The target is a STAS domain-containing protein from Gemmatimonadota.

Target sequence: MGGRFQIGPGVGKDSVAAPDVARCIAAPEELGLDTRVEFREGVIRELNGLPDGAALAIDLTPTLRVDSAGLSALMLVQRHAETRGQRVVLQNPSDELRFLLALTHMADLFDVEPKRP

Starting binder: QSSLADKAIKKLMEKYGPKGAIKKIKLLIKELIIALKDDSEKVDDLIKEIKKNAKKIIKEIIKEEKKKN

Modelled complex:
């Protein structure tokens, strides 16, 4: 009773508990036509290994280029996660990816980390 | 924030003008739909939502252009 009502792993507030990130996967340097299938399948494989309701982060720090084909892969990954009640977190997305998400009005599909100063 | 799309549209209009922004959005949406259809059979609901959002964005750009004229 006591430990489950207090701060658990991965939460920063006493009054609110949210799922923490269970897994983090680095995205490729280029996310687009030539890489989208392997990337999507790899992330889905990781999601299938996680409990329902878990969160998986995609670390976009190494990702220098992203286009509509790359965005399609992210959307299909998120769709798979949704069927399992899982969340996909986009970490450190480039301004280009943020731009694509905003223009397509698809940012609401993902948990997107705020841009760092 | 809820205004993220508005900021992105404004920047696109500043870079390309209203007509250029519309053309860029249409091209991006076309490429996205092609990629989705190539990779999955179960994307009709996503494509419907994408087209709906694109139409809404284009309408907003036209509305903003008329305010300046």
């Amino acid at each position: 009773m006591g430990g489950r009502f207090q701060i658990g792993p991965g939460v920063g507030k006493d009054s609110v508990a949210a799922p923490d990130v269970a897994r983090c996967i680095a995205a490729p340097e280029e996310l687009g036509l030539d890489t989208r299938v392997e990337f999507r399948e790899g992330v889905i494989r990781e999601l299938n290994g996680l409990p329902d309701g878990a969160a998986l982060a995609i670390d976009l720090t190494p990702t220098l280029r992203v286009d509509s084909a790359g965005l399609s892969a992210l959307m299909l990954v998120q769709r798979h996660a949704e069927t399992r009640g899982q969340r996909v977190v986009l970490q450190n997305p480039s301004d280009e990816l943020r731009f694509l998400l905003a223009l397509t009005h698809m940012a609401d599909l993902f948990d997107v980390e705020p841009k760092r100063p | 924030q809820s205004s993220l799309a508005d900021k992105a549209i404004k920047k696109l209009m500043e870079k390309y003008g209203p007509k250029g922004a519309i053309k860029k959005i249409k091209l991006l949406i076309k490429e996205l739909i092609i990629a989705l259809k190539d990779d999955s059979e179960k994307v009709d609901d996503l494509i419907k939502e994408i087209k709906k959002n694109a139409k809404k964005i284009i309408k907003e750009i036209i509305k903003e252009e008329k305010k300046k004229n």

All structures and binding effects here are computed rather than measured, and they may be mistaken.

Round 1 introduces I25L+A35F+E49L, and computed binding goes up. The binder's A35, in helix 2, reached only the target's A69, whereas phenylalanine also covers L33, R36 and S68. In helix 3, E49 had no lasting partner, but leucine finds the target's M106. L25 keeps the contact isoleucine had with the target's L103. The added nonpolar contact probably helps, though no single replacement can be credited. All three enter the parent sequence, the best design so far and the basis for further rounds.

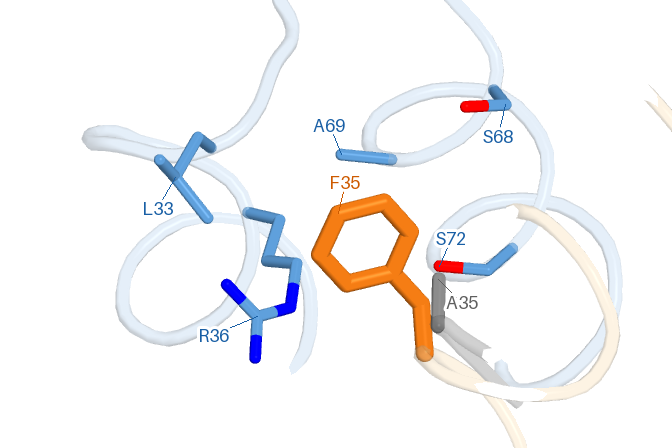
A35F beside target residues L33, R36, S68, A69 and S72, with the old side chain in gray, the new in orange and the target's residues in blue. Each close-up shows one of several predicted models, with close polar atoms joined by dashes; some don't hold up in repeat predictions, and the text doesn't count them.

Round 2 tries A8V+L28G+L32V, which ranks far worse and is dropped. The binder's L28 rested against the target's S68 and L100, and glycine only grazes S68. Valine at 32 keeps the target's L71 and M75 but trades S72 for S68, while valine at 8, in helix 1, loses L103. Shortening two leucines on the same face of helix 2 likely leaves the interface underfilled.

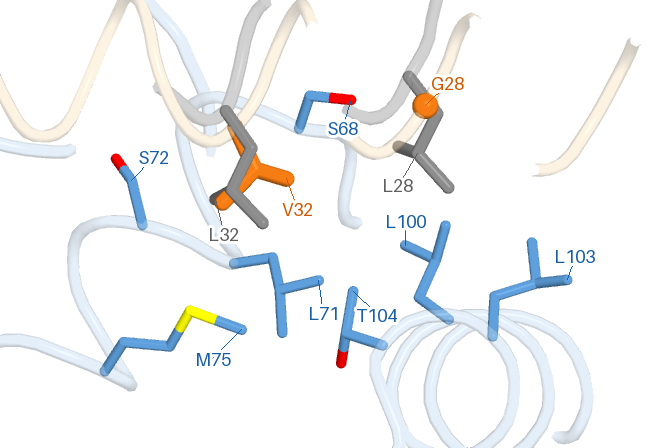
L32V and L28G with target residues S68, L71, S72, M75, L100, L103 and T104.

With L12V+L28K+D45R, round 3 ranks lower, so the parent sequence stays. K28 makes a backbone hydrogen bond to the target's S68 but gives up leucine's contact with L100, and the shorter V12 reaches the target's F99 without L103. The binder's D45 formed a salt bridge with the target's R79, which a positively charged arginine cannot reproduce. Any of these losses could contribute.

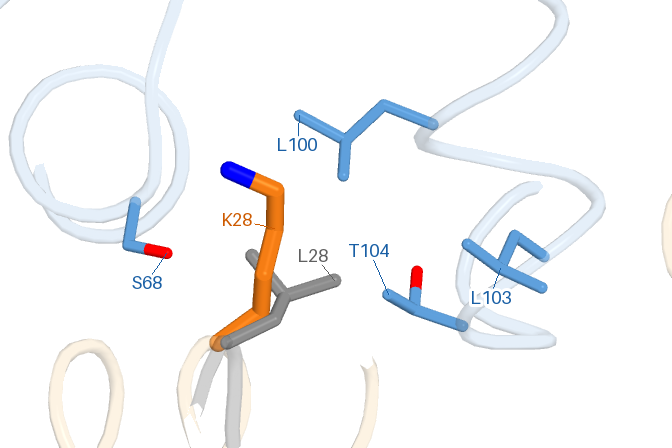
L28K with target residues S68, L100, L103 and T104.

In round 4, L28Y+L32Y+S40I is predicted to be severely damaging and is discarded. The model cannot place this binder reliably, so its new contacts are unknown. Tyrosines may be too bulky and polar for the spaces the leucines filled by the target's L100, L71 and M75. Isoleucine also lacks the hydroxyl of the binder's loop residue S40, which touched the target's L76 and hydrogen bonded to R79.

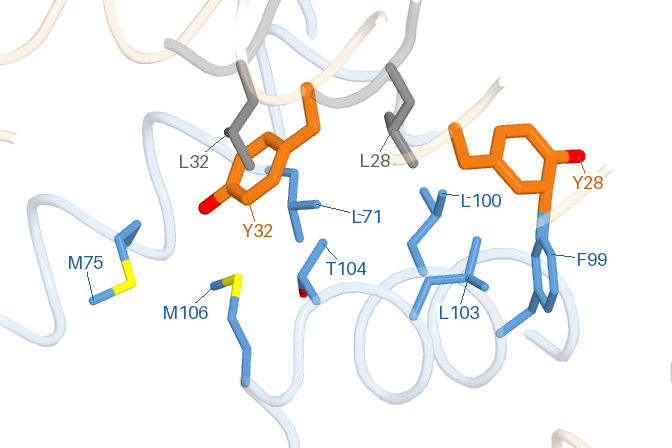
L28Y and L32Y with target residues L71, M75, F99, L100, L103, T104 and M106.

Round 5 alters helix 1 with S2E+A5T+I9M, and the result is superior by the score. The binder's A5 lay against the target's H105. Threonine keeps that contact and adds a hydrogen bond to the backbone of the target's A102, a plausible source of the gain. Position 2 has no stable partner before or after, and position 9 still only brushes the target's L103. Although the binder's S40 and I57 lose contacts, the three replacements are carried forward.

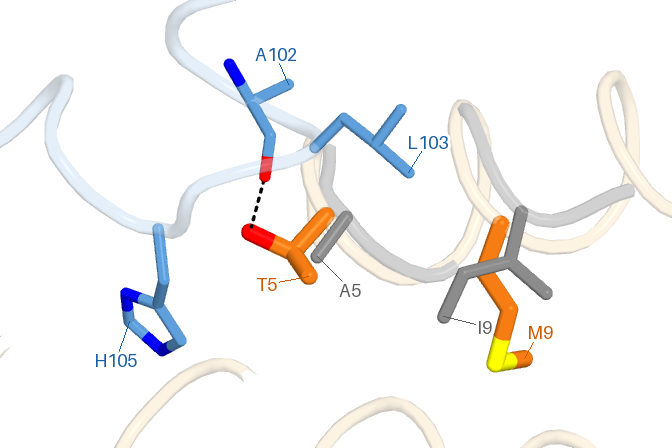
A5T and I9M with target residues A102, L103 and H105.

Round 6 makes A8K+D45E+L49F. Computed binding falls steeply, and the parent sequence is retained. With no dependable structure, only the old contacts offer clues. The binder's A8 nestled among the target's F99, A102 and L103, an unlikely home for a long, charged lysine. Phenylalanine at 49 may fit the target's M106 less well than leucine, while D45 had no persistent contact in this parent sequence.

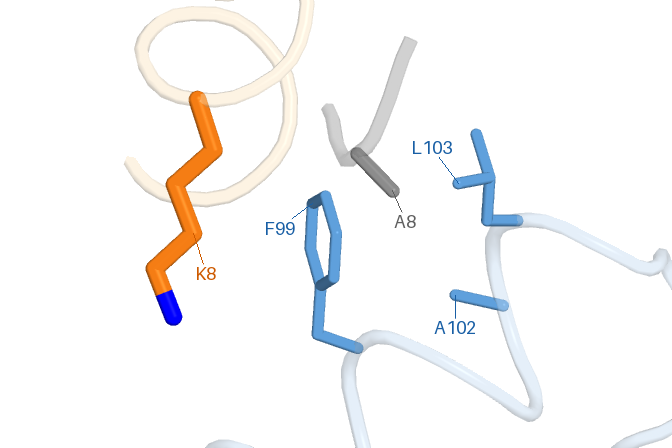
A8K with target residues F99, A102 and L103, the variant laid onto the earlier design's pose.

T5E+E31T+N53Y, in round 7, ranks much lower and is set aside. Its placement is uncertain, but each replaced residue had a partner. The binder's T5 hydrogen bonded to the target's A102 backbone, E31 did so to S68, and N53 lay against H105. Such contacts depend on reach, so a longer side chain at 5, a shorter one at 31 or a ring at 53 could each spoil the fit.

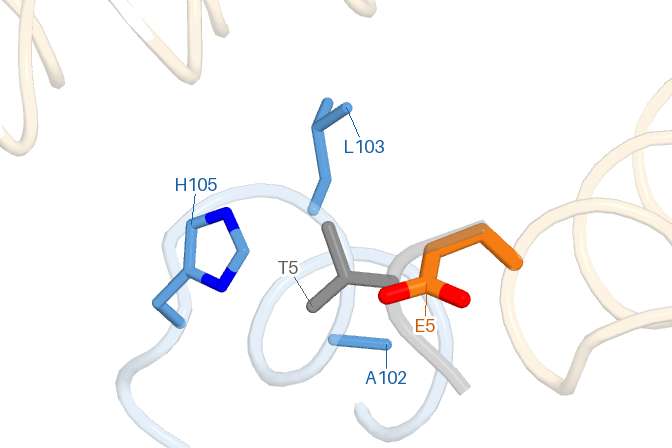
T5E with target residues A102, L103 and H105.

Round 8 combines A8F+L12E+F35A and is far inferior by the score, leaving the parent sequence in place. Back at alanine, position 35 touches only the target's A69. Despite its size, F8 reaches just the target's F99, losing A102 and L103, and E12 leaves the nonpolar patch that leucine occupied. The binder's T5 also loses its hydrogen bond, suggesting that helix 1 no longer sits as snugly.

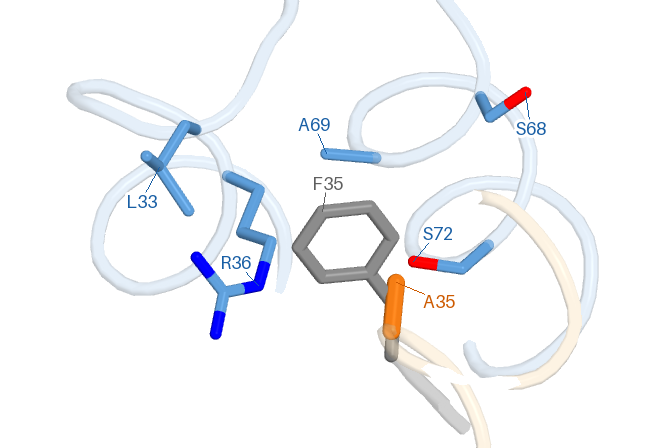
F35A with target residues L33, R36, S68, A69 and S72.

For L25I+E31I+D45K in round 9, computed binding goes down sharply, and nothing is kept. The model settles on no trustworthy arrangement. Isoleucine at 25 is an unconvincing sole culprit, since it touched the target's L103 in the starting design just as leucine does. I31, however, cannot make glutamate's hydrogen bond to the target's S68, and K45 puts a positive charge where it may repel the target's R79.

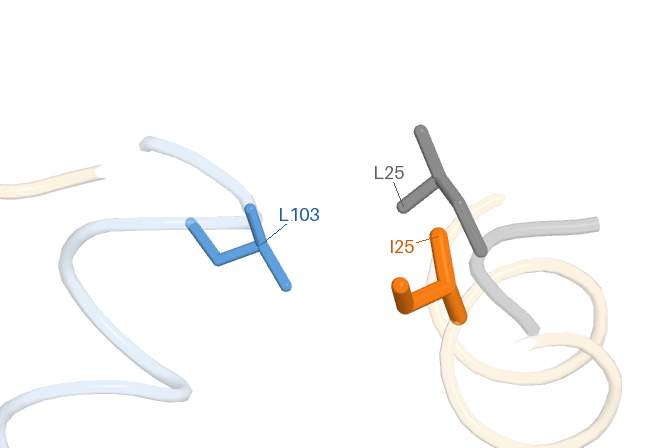
L25I with target residue L103.

Round 10 brings L25M+S40M+L46T, which ranks far below the parent sequence and is rejected. The binder's L25, S40 and L46 touched the target's L103, L76 and M75, respectively, and their successors cannot be located with confidence. Threonine may be too short and polar to cover M75, and methionine may crowd the spot that serine occupied.

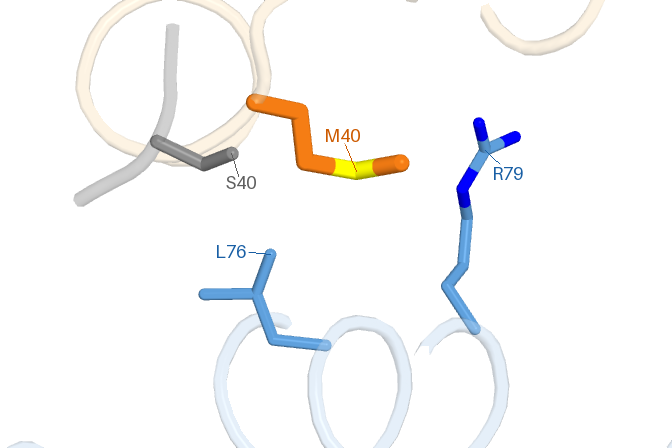
S40M with target residues L76 and R79.

The replacements in round 11, L12E+F35E+K42P, are predicted to be very damaging and go no further. E35 forms a salt bridge with the target's R36 and keeps A69, but loses the ring's contacts with L33 and S68. E12 holds on to the target's F99 without L103, while P42 preserves the loop's backbone hydrogen bond to R79. The binder's D38 and E41 gain salt bridges too, yet charge pairing apparently cannot make up for lost nonpolar contact.

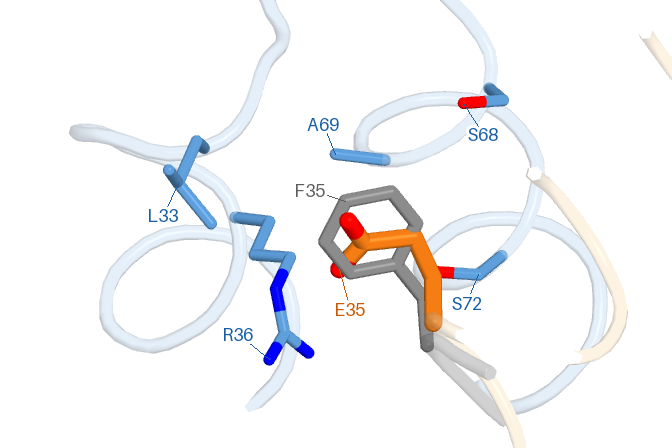
F35E with target residues L33, R36, S68, A69 and S72.

Round 12 tests L32Q+L46M+N53A. It ranks much worse, so the parent sequence stands. No reliable complex emerges, but glutamine would put a polar amide where the binder's L32 met the target's L71, S72 and M75, and burying an amide without partners is costly. M46 also changes the shape presented to the target's M75, and A53 offers less to H105 than asparagine did.

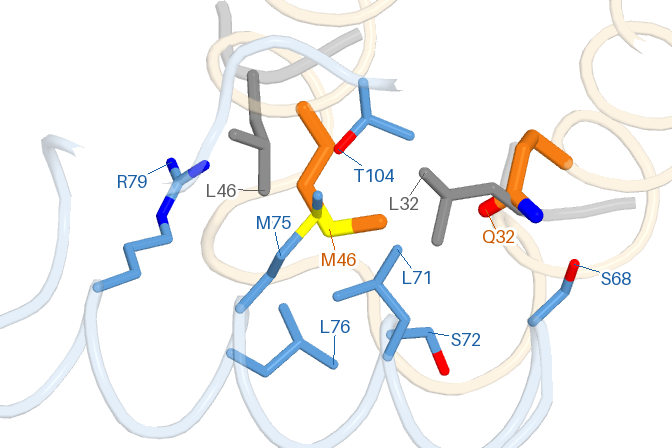
L32Q and L46M with target residues S68, L71, S72, M75, L76, R79 and T104, the variant laid onto the earlier design's pose.

Round 13, T5L+N53Q+I57S, sends computed binding a long way down and is not adopted. Here too the binding mode is unresolved. Leucine at 5 has no hydroxyl to offer the target's A102 backbone, and glutamine at 53 may overreach by the target's H105. The binder's I57 only skimmed the target's L103, though serine there could weaken the binder's own fold.

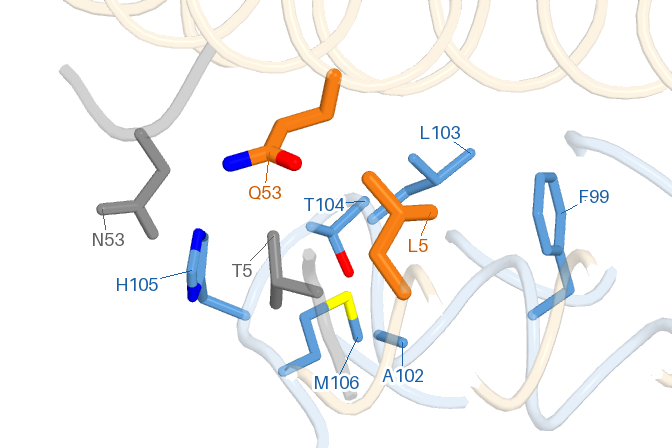
T5L and N53Q with target residues F99, A102, L103, T104, H105 and M106.

In round 14, L4W+L25E+L32M proves far inferior by the score and is left behind. Where the binder's L4 hardly met the target's A102, tryptophan reaches R98, L101, A107 and V112. E25 stays by the target's L103 and hydrogen bonds to H105. M32 keeps the target's L71 but swaps S72 and M75 for S68, T104 and M106, and the binder's T5 loses its contacts. This suggests a shifted binder whose new contacts do not repay the old ones.

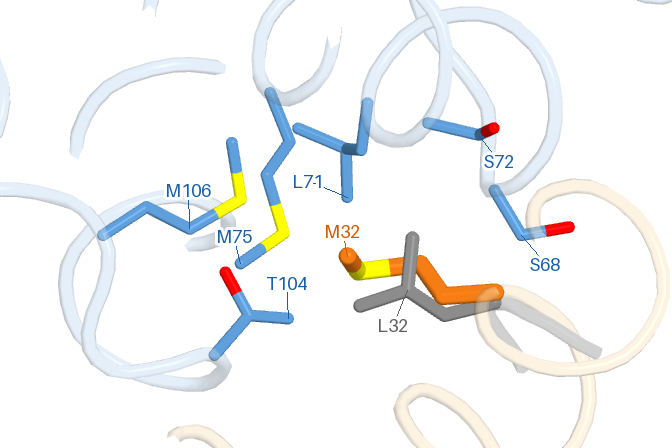
L32M with target residues S68, L71, S72, M75, T104 and M106.

Round 15 applies Q1S+L4E+I50A, which ranks higher and becomes the parent sequence. Unlike glutamine, S1 lightly touches the target's H105 and D108, while position 4 remains marginal by A102. Shrinking the binder's I50 weakens its contact with the target's M106, but neighboring L49 gains L109. Meanwhile the binder's T5, L12 and L25 each give up some packing, so the contacts do not clearly explain the improvement.

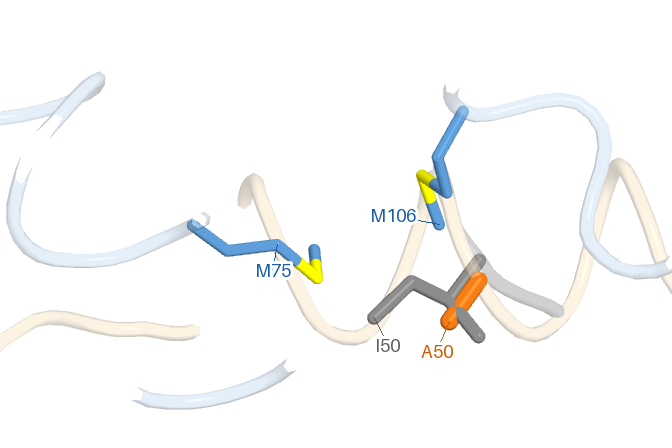
I50A with target residues M75 and M106.

I34S+K42D+D44A is predicted to be tolerated in round 16, ranking about level with the parent sequence, which is kept. Binder positions 34 and 44 have no regular target partner in either form. Position 42 hydrogen bonds to the target's R79 through its backbone, which probably explains why the bond survives a reversal of side-chain charge.

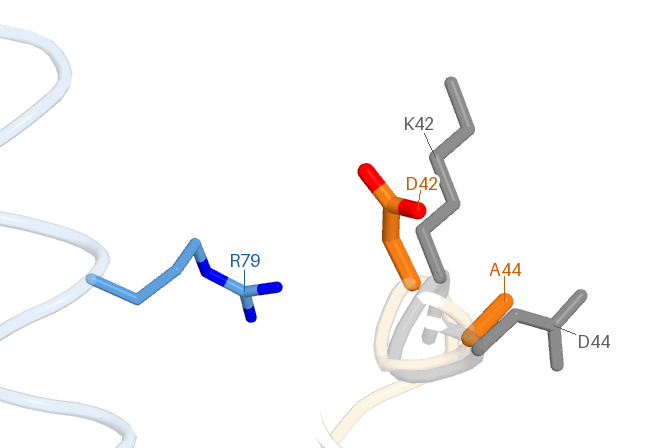
K42D and D44A with target residue R79.

Round 17 makes K42D+D45P+K66A, and computed binding is essentially unchanged, so the parent sequence stays. The binder's D45, again paired with the target's R79 in this parent sequence, becomes a proline that merely leans against it. D42 keeps the backbone bond and adds its own salt bridge to R79, possibly compensating. Binder position 66 engages the target neither before nor after.

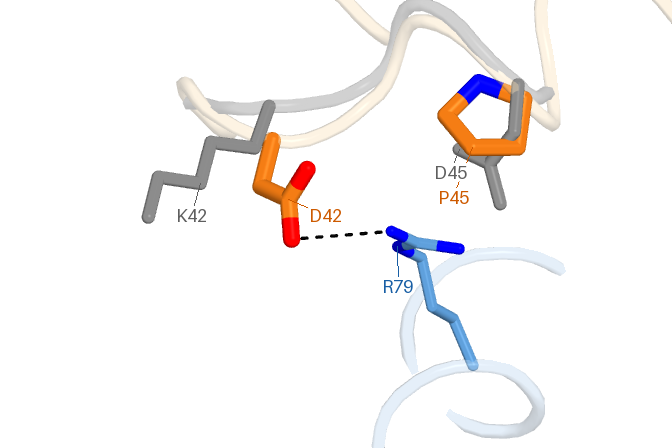
K42D and D45P with target residue R79.

The best design overall comes from round 15 and carries Q1S+S2E+L4E+A5T+I9M+I25L+A35F+E49L+I50A. It ranks far better than the starting binder, and its interface is predicted with confidence.

Final binder: SESETDKAMKKLMEKYGPKGAIKKLKLLIKELIIFLKDDSEKVDDLIKLAKKNAKKIIKEIIKEEKKKN

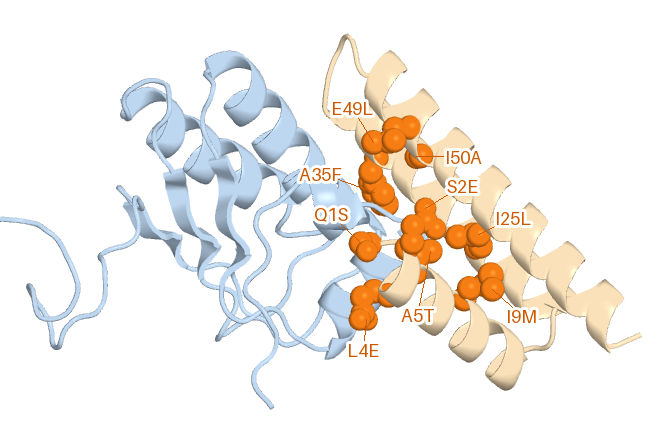
The final complex, with the target in pale blue, the binder in pale orange and side chains that differ from the start as orange spheres.

The predictions favor a binder with a closely fitted nonpolar center, although replacements came in groups and individual preferences remain inferences. Leucines at binder positions 28, 32, 36 and 46 cover the target's L100, L71, M75 and L76. Phenylalanine at 35 spreads across the target's L33, R36 and A69, and leucine at 49 meets M106 and L109. On helix 1, a small alanine at 8 and a leucine at 12 suit the target's patch around F99 and L103.

Around that center, the models favor polar groups with the right reach: the binder's T5 for the target's A102 backbone and H105, E31 for S68, and N53 for the backbone at T104 and H105. The binder's D39, never varied, pairs with the target's R36 and R40. A small serine at binder position 40 appears to suit the target's L76, and an acid at 45, or perhaps 42, complements R79.

The predictions argue against resizing the leucines at 28 and 32, enlarging position 8, or placing charge at 8, 12, 28 or 35, even when it brings a new salt bridge. There appears to be more freedom at binder positions 34, 44 and 66, which make no lasting contact with the target.